# Editing an antibody against a Sphingomonas MoaD/ThiS protein

Our target is a MoaD/ThiS family protein from an unclassified Sphingomonas. The site we are looking at spans several strands and their neighboring loops, with a mix of charged, polar and hydrophobic residues.

Here is the target: MTSVLFFGHLADRLGRQIDVPVDGATTVAEIRRELAARGEGFAELSDPRIRISVDQAIVGEDHPVPADAEVAFLPILSGG

And here is our starting antibody Fv: VH: QVQLVQSGGGVVQPGRSLKLSCLASGYTFTNKFMNWVKQRPGRGLEWIGRIKPKSGTTHYNQDFKDRFTISRDKSKNTLYLQMNSLRPEDTAVYYCARTVHLNFQDWGQGTLVTVSS VL: DIQMTQSPSTLSASVGDRVTITCKASENIDEFLSWYQQKPGKAPKLLIYGASSLQTGVPSRFSGSGSGTDFTLTISSLQPDDFATYYCGQNLEYPRTFGQGTKVEVK

This is the structural model for those sequences.
Amino acid sequence: MTSVLFFGHLADRLGRQIDVPVDGATTVAEIRRELAARGEGFAELSDPRIRISVDQAIVGEDHPVPADAEVAFLPILSGG
Amino acid sequence: QVQLVQSGGGVVQPGRSLKLSCLASGYTFTNKFMNWVKQRPGRGLEWIGRIKPKSGTTHYNQDFKDRFTISRDKSKNTLYLQMNSLRPEDTAVYYCARTVHLNFQDWGQGTLVTVSS
Amino acid sequence: DIQMTQSPSTLSASVGDRVTITCKASENIDEFLSWYQQKPGKAPKLLIYGASSLQTGVPSRFSGSGSGTDFTLTISSLQPDDFATYYCGQNLEYPRTFGQGTKVEVK
């Protein structure tokens, strides 16, 4: 199980943490897509401007997600 | 509140080994990544590596990974740094630090290691 | 690896002065930069995270600015408690890397 953390307004809508099952082939893109497909508040996660960290490093969409990973969704900052 | 209490330093001869300890309290030990940071005078701060305390999985700065090993004991809330084949340039203060939101938010008091012949 | 370069290496100042310390990253790190304060014999203390966000308990005379590669820590009116060494550190990727430090000392 990979821990998925949410910060800022994402945490207000989705909670601070959920656990997501992953296998050895899972990528950041797959996690984003699977969570966004839950709909409602999760749909916002499909916005590519929301940055993602894996194990406390900012990563791109192709980055692997290990089963013991911490994945964090970092909300869009106003003005960058 | 969060405390990181370090021990295990000292003066050793080149080629010897030391194991440093960092006792954590005030939070759930397995919830935050833990780090070791080296500080030599005049060289500033160098990140050695980090461990995920829940799984034990580590990631190292390549400059250290051949001689230094990070481990932990979840039942004791304790982080360790095993330093092997010590050299004079390993003389430094060593800090443990807790990562919160990408940053080193909490630090131990530091442990002096002196490697001299 | 991302190289972090601070300037100046040493800065002499008096109480009440405005102090500015700069940090340059060798490549774009967006806002993923932290500032730390360290006094002799003590551990570093986090002052600023995300380039400009003030850590809880840090006096408002400290501020951070910048993004991309160029960052600034400012102390608006230096106090006796502020004589220390300051480090920037990038939090974008591993290995975590730090500037070489800026010592702020009594004029």

Numbering runs sequentially along each chain, without an antibody scheme. Each round edits the best design so far, which we call the template. All structures and binding effects here are computed, not measured, and may be mistaken.

## Round 1: light-chain E93D

We begin in CDR-L3, shortening a glutamate that only grazes target A57. For the E93D variant, predicted affinity holds steady. Aspartate grazes A57 too, suggesting that this position contributes little. A backbone hydrogen bond from heavy-chain L102 to target Q56 disappears without apparent cost. We keep the template.

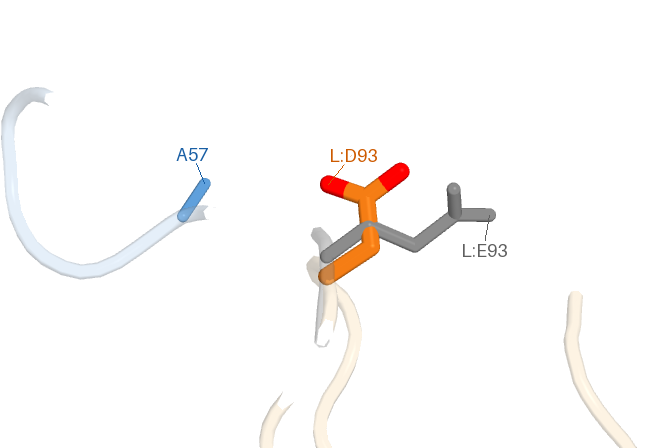
Light-chain E93D beside target A57, with the old side chain gray, the new one orange and the target blue. The close-ups each come from a single predicted structure, whose polar contacts are dashed; only those that persist from model to model count as bonds in the text.

## Round 2: light-chain E93M

Now the same glutamate, at the edge of target A57, becomes methionine. The E93M form is predicted to perform on a par with the template, which stays. The contact remains marginal and the same heavy-chain hydrogen bond goes. Negative charge seems unnecessary here.

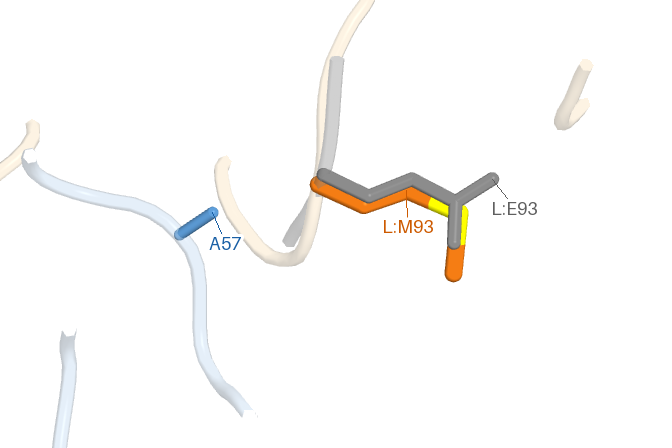
Light-chain E93M beside target A57.

## Round 3: light-chain R96M

This CDR-L3 arginine hydrogen-bonds to the backbone of target Q56. With R96M, the antibody likely ranks below the template as a binder. Methionine rests against Q56, but its side chain cannot donate that bond. The pose shifts: heavy-chain H101 reaches target R16, while heavy-chain F33 and K52 lose some contacts. The bond may help position the antibody.

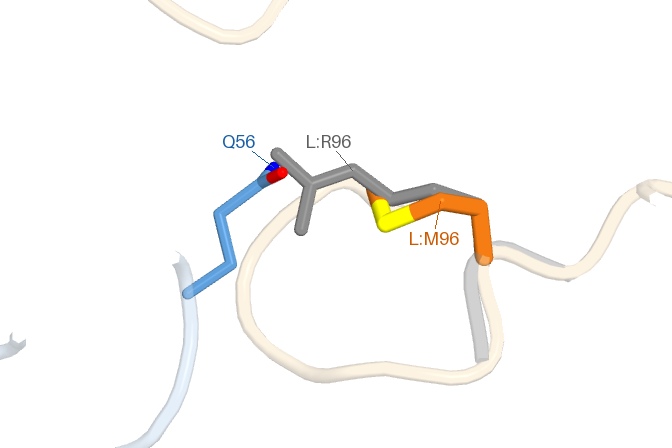
Light-chain R96M near target Q56, with the old binder laid onto the new pose.

## Round 4: heavy-chain L102I, light-chain D30H/F32I

Heavy-chain L102, in CDR-H3, touches target Q56 and I58. In CDR-L1, light-chain D30 forms a salt bridge with target R51, and light-chain F32 lies against target R51 and I58. For this variant, predicted affinity declines.

Heavy-chain I102 retains only its packing with Q56, light-chain H30 hydrogen-bonds to R51, and light-chain I32 makes no lasting contact. Losing the aromatic ring is a plausible cause, though we cannot separate the edits.

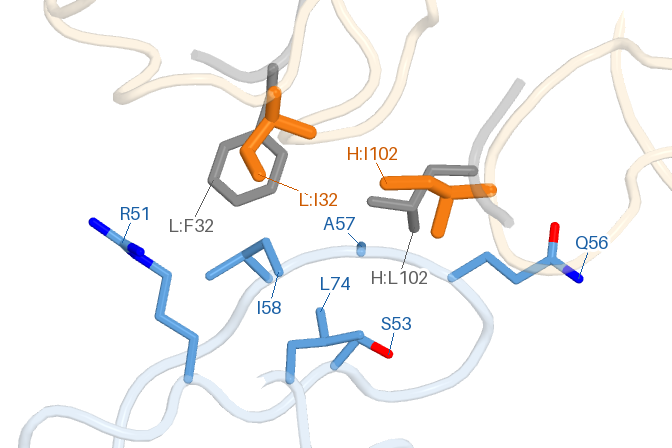
Heavy-chain L102I and light-chain F32I near target R51, Q56, I58 and L74.

## Round 5: heavy-chain K52L/L102V, light-chain N91V

Heavy-chain K52, in CDR-H2, forms salt bridges with target D55 and D68. Heavy-chain L102 meets target Q56 and I58, while light-chain N91, in CDR-L3, brushes Q56. This form is predicted to perform far worse than the template.

No reliable bound structure emerges, so we have no new contacts to read. Removing a positive charge between two aspartates could be costly, but the other edits may share the blame.

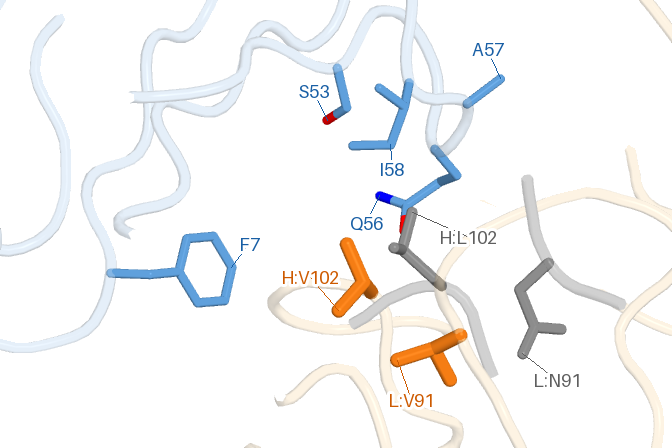
Heavy-chain L102V and light-chain N91V with target F7, Q56 and I58.

## Round 6: heavy-chain F33W

This CDR-H1 phenylalanine sits against target D55, Q56 and E70. With F33W, the antibody likely ranks far below the template. Tryptophan keeps only the D55 contact, and heavy-chain K52 loses packing and its salt bridge to target D68. The larger ring probably fits poorly and disturbs the lysine.

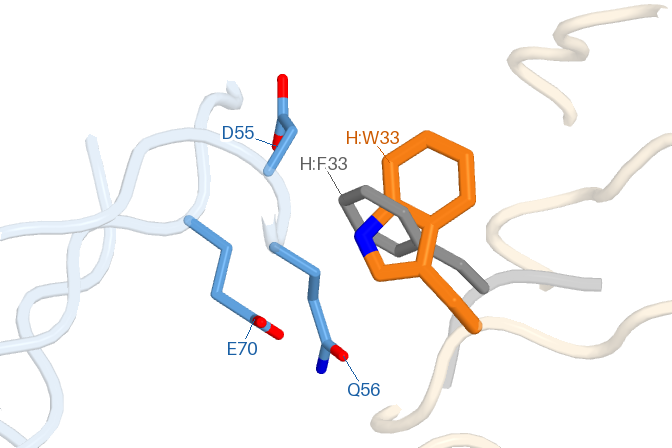
Heavy-chain F33W with target D55, Q56 and E70.

## Round 7: light-chain L92Y

This CDR-L3 leucine leans on target I58, and their backbones share a hydrogen bond. For the L92Y variant, predicted affinity improves, and it becomes our template.

Tyrosine keeps both interactions. Elsewhere, light-chain F32 gains contact with target L74, and heavy-chain L102 loses its backbone bond to target Q56. The benefit may be an indirect adjustment of this particular interface, since the tyrosine's own contacts don't explain it.

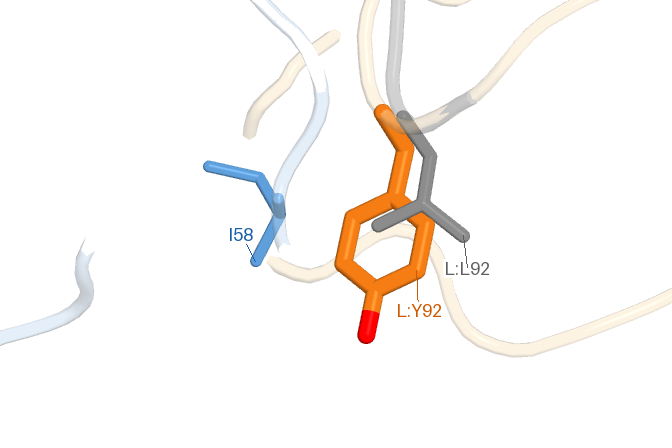
Light-chain L92Y beside target I58.

## Round 8: light-chain F32E

Light-chain F32 now touches target R51, I58 and L74, and this edit makes it a glutamate. The F32E form is predicted to perform worse than the template. Glutamate forms a salt bridge with R51 but gives up the ring's packing. An exposed charge pair apparently cannot make up for uncovering that hydrophobic surface.

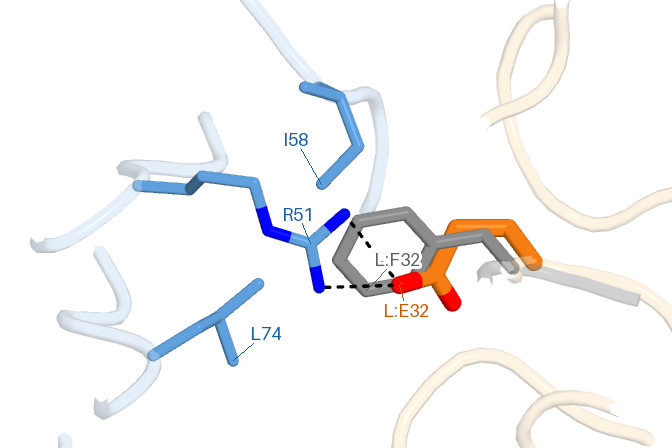
Light-chain F32E with target R51, I58 and L74.

## Round 9: heavy-chain F33Y/S55N/L102I

On the heavy chain, F33 contacts target D55, Q56 and E70; S55, in CDR-H2, bonds to and packs against target D68; and L102 touches target Q56. With these edits, the antibody likely falls far below the template.

The tyrosine adds a hydrogen bond to D55, the asparagine still bonds to D68, and the isoleucine stays on Q56. But heavy-chain positions 52 and 55 both stop packing against D68. As with tryptophan, extra bulk at position 33 may be responsible, though here it isn't isolated.

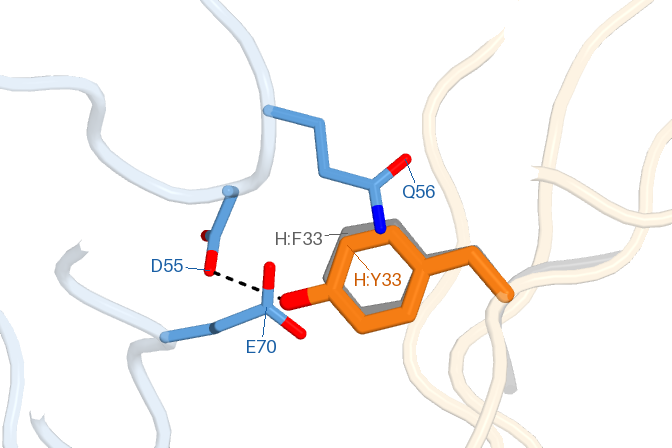
Heavy-chain F33Y with target D55, Q56 and E70.

## Round 10: heavy-chain T99S/V100T, light-chain R96K

In CDR-H3, heavy-chain T99 rests on target Q56, and heavy-chain V100 has no consistent partner. Light-chain R96 bonds to the Q56 backbone. For this variant, predicted affinity rises, and all three edits enter the template.

The serine hydrogen-bonds to Q56 through both backbone and side chain, the threonine grazes it, and the lysine preserves the arginine's bond. Heavy-chain H101 gains target Q56 and L74, while heavy-chain L102 leaves Q56. The loops may fit better around this glutamine, but no single edit can take the credit.

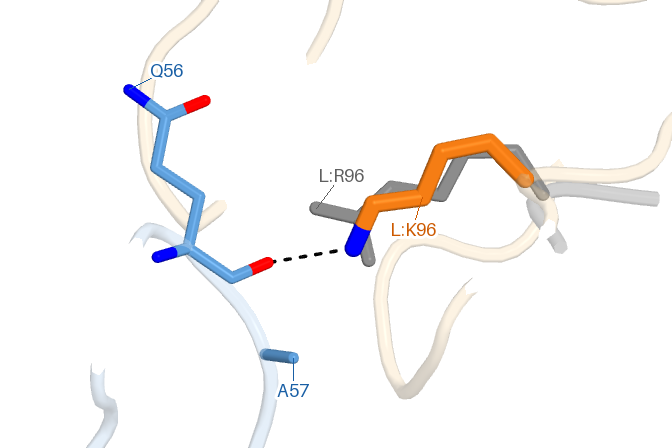
Light-chain R96K with target Q56 and A57.

## Round 11: heavy-chain S99Y/H101N, light-chain F32H

Heavy-chain S99 bonds to target Q56, heavy-chain H101 touches target F7, Q56 and L74, and light-chain F32 covers target R51, I58 and L74. This form is expected to perform far worse than the template.

The tyrosine meets Q56 without hydrogen bonds, the asparagine keeps only F7, and the new histidine only I58. Thinner packing across the site probably outweighs the contacts that heavy-chain L102 and light-chain Y92 pick up.

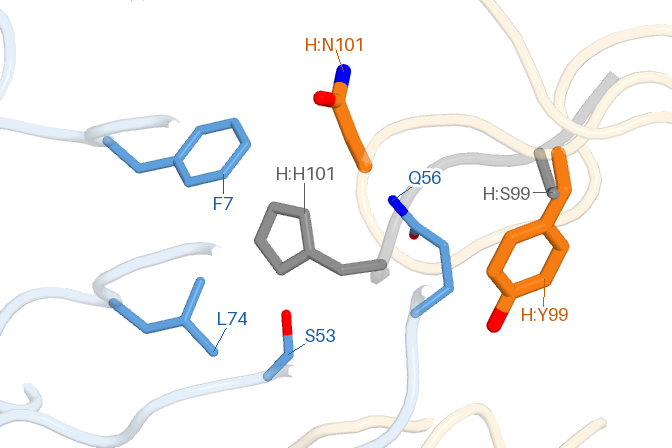
Heavy-chain S99Y/H101N with target F7, S53, Q56 and L74.

## Round 12: light-chain E31Y

This CDR-L1 glutamate makes a salt bridge with target R51 and touches target L77. With E31Y, the antibody likely ranks alongside the template, which we retain.

Tyrosine gives up the bridge, bonds to the backbones of target L74 and P75, and lies against target I76 and L77. Heavy-chain H101 adds bonds to target S53 and E70. Gains and losses seem to cancel.

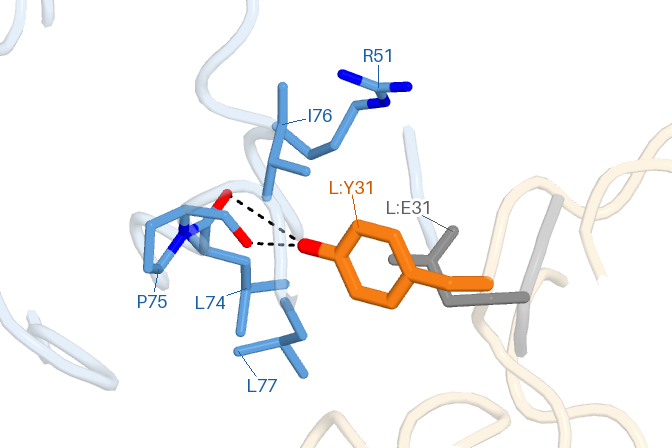
Light-chain E31Y with target R51, L74, P75, I76 and L77.

## Round 13: heavy-chain T100Q, light-chain E31L/Y92W

Heavy-chain T100 skims target Q56, light-chain E31 engages target R51 and L77, and light-chain Y92 holds target I58. For this variant, computed affinity drops.

The glutamine still only skims Q56. The leucine keeps L77 but loses the salt bridge, while the tryptophan keeps I58 and adds packing against R51. Unlike tyrosine, leucine offers no replacement hydrogen bonds, which may matter, although any of these edits could contribute.

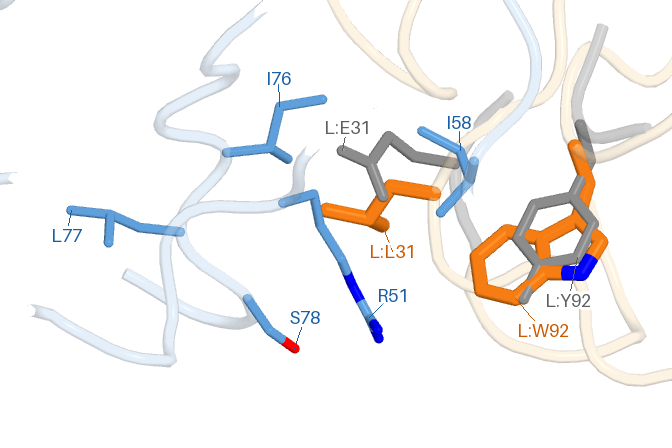
Light-chain E31L/Y92W with target R51, I58 and L77.

## Round 14: light-chain D30Y

This aspartate supplies CDR-L1's other salt bridge to target R51. The D30Y form is predicted to match the template, so we don't carry it forward. Tyrosine packs against R51 instead. That may be a fair exchange while light-chain E31 still supplies a negative charge.

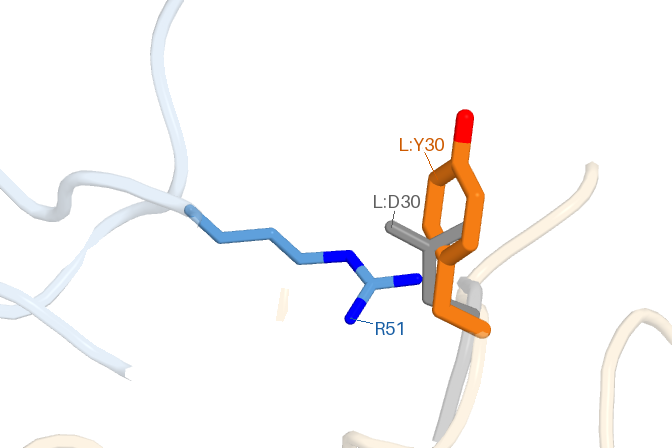
Light-chain D30Y beside target R51.

## Round 15: heavy-chain S99R, light-chain Y92N/Y94G

Heavy-chain S99 bonds to target Q56, and light-chain Y92 holds target I58. Light-chain Y94, in CDR-L3, bonds to the target D55 backbone and rests on target A57. With these edits, the antibody likely ranks far below the template.

The arginine still bonds to Q56, but light-chain K96 no longer does. The asparagine scarcely reaches the target, and the glycine has no stable contact. Stripping away both rings probably loosens CDR-L3, and the arginine may compete with the lysine.

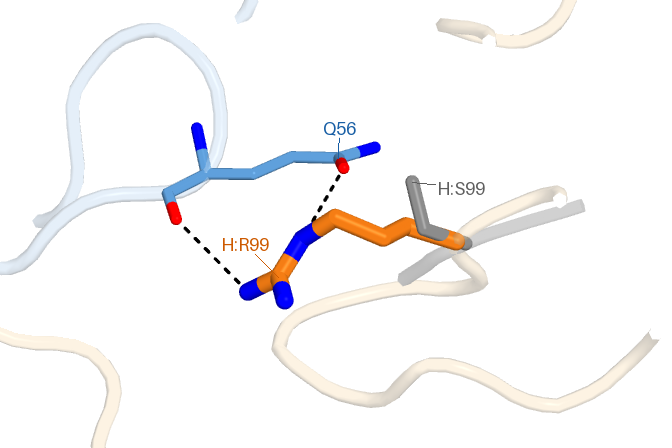
Heavy-chain S99R beside target Q56.

## Round 16: light-chain Y92L

Here the tyrosine on target I58 goes back to leucine. For the Y92L variant, predicted affinity is about unchanged, and the template keeps tyrosine. Leucine makes the same packing contact and backbone bond. Tyrosine's earlier advantage may therefore depend on its surroundings, which round 10 has altered.

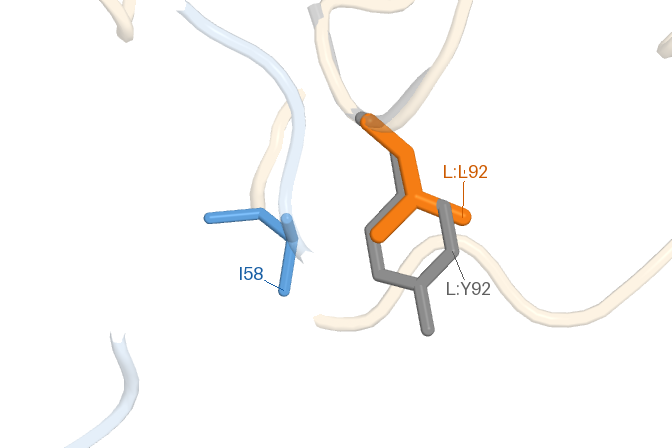
Light-chain Y92L beside target I58.

## Round 17: heavy-chain S99I

The serine that hydrogen-bonds to target Q56 now becomes isoleucine. The S99I form is predicted to perform about as well as the template, and serine stays.

Isoleucine packs against Q56. Heavy-chain L102 regains its backbone bond to Q56 and its packing on target Q56 and I58, while heavy-chain H101 leaves target Q56 and L74. The loop seems to have an alternative, comparable arrangement.

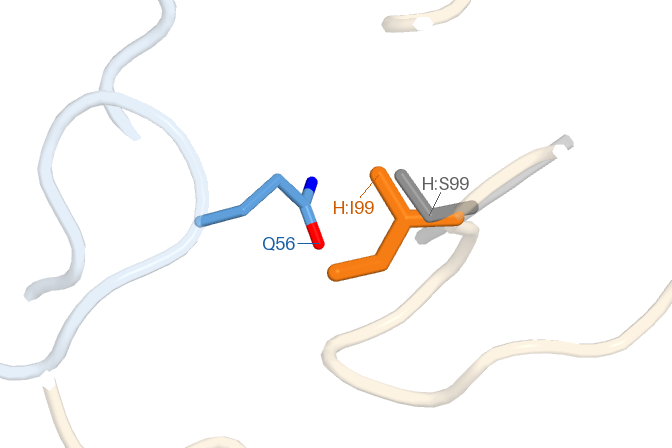
Heavy-chain S99I beside target Q56.

## Round 18: heavy-chain H101V

This CDR-H3 histidine sits against target F7, Q56 and L74. With H101V, the antibody likely ranks above the template, and we adopt the edit.

Valine keeps those partners. Heavy-chain L102 also reaches target F7, and light-chain E31 bonds to the target L77 backbone. A compact nonpolar side chain plausibly suits F7 and L74 better than a polar ring does.

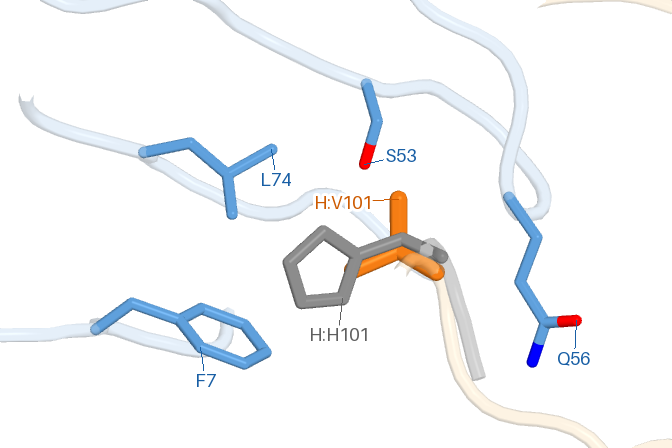
Heavy-chain H101V with target F7, S53, Q56 and L74.

## Heavy-chain T99S/V100T/H101V with light-chain L92Y/R96K

These edits together give our best design. It is predicted to bind far better than the start, and its interface is modelled with confidence.

Here is its sequence: VH: QVQLVQSGGGVVQPGRSLKLSCLASGYTFTNKFMNWVKQRPGRGLEWIGRIKPKSGTTHYNQDFKDRFTISRDKSKNTLYLQMNSLRPEDTAVYYCARSTVLNFQDWGQGTLVTVSS VL: DIQMTQSPSTLSASVGDRVTITCKASENIDEFLSWYQQKPGKAPKLLIYGASSLQTGVPSRFSGSGSGTDFTLTISSLQPDDFATYYCGQNYEYPKTFGQGTKVEVK

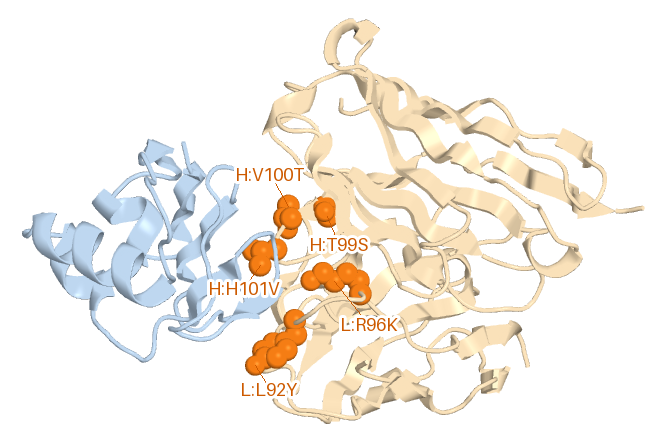
The final complex, with the target pale blue, the binder pale orange and the side chains that differ from the start as orange spheres.

So what does this target want? Around its acidic D55 and D68, the predictions favor positive charge at heavy-chain 50 and 52, with small hydroxyl side chains at heavy-chain 55 and 57, though none of these is edited alone. Beside them, they favor phenylalanine at heavy-chain 33.

At target Q56, they favor a backbone hydrogen bond supplied by lysine or arginine at light-chain 96, and accept either serine or isoleucine at heavy-chain 99. Across target F7, A57, I58 and L74, they favor hydrophobic packing: valine at heavy-chain 101, phenylalanine at light-chain 32, tyrosine or leucine at light-chain 92, and probably tyrosine at light-chain 94. Target R51 pairs with acids at light-chain 30 and 31, either of which can singly become tyrosine. Light-chain 93 appears tolerant.

Finally, the predictions favor avoiding larger rings at heavy-chain 33, methionine at light-chain 96, and edits that strip packing from the light-chain loops, even when a new salt bridge comes in return.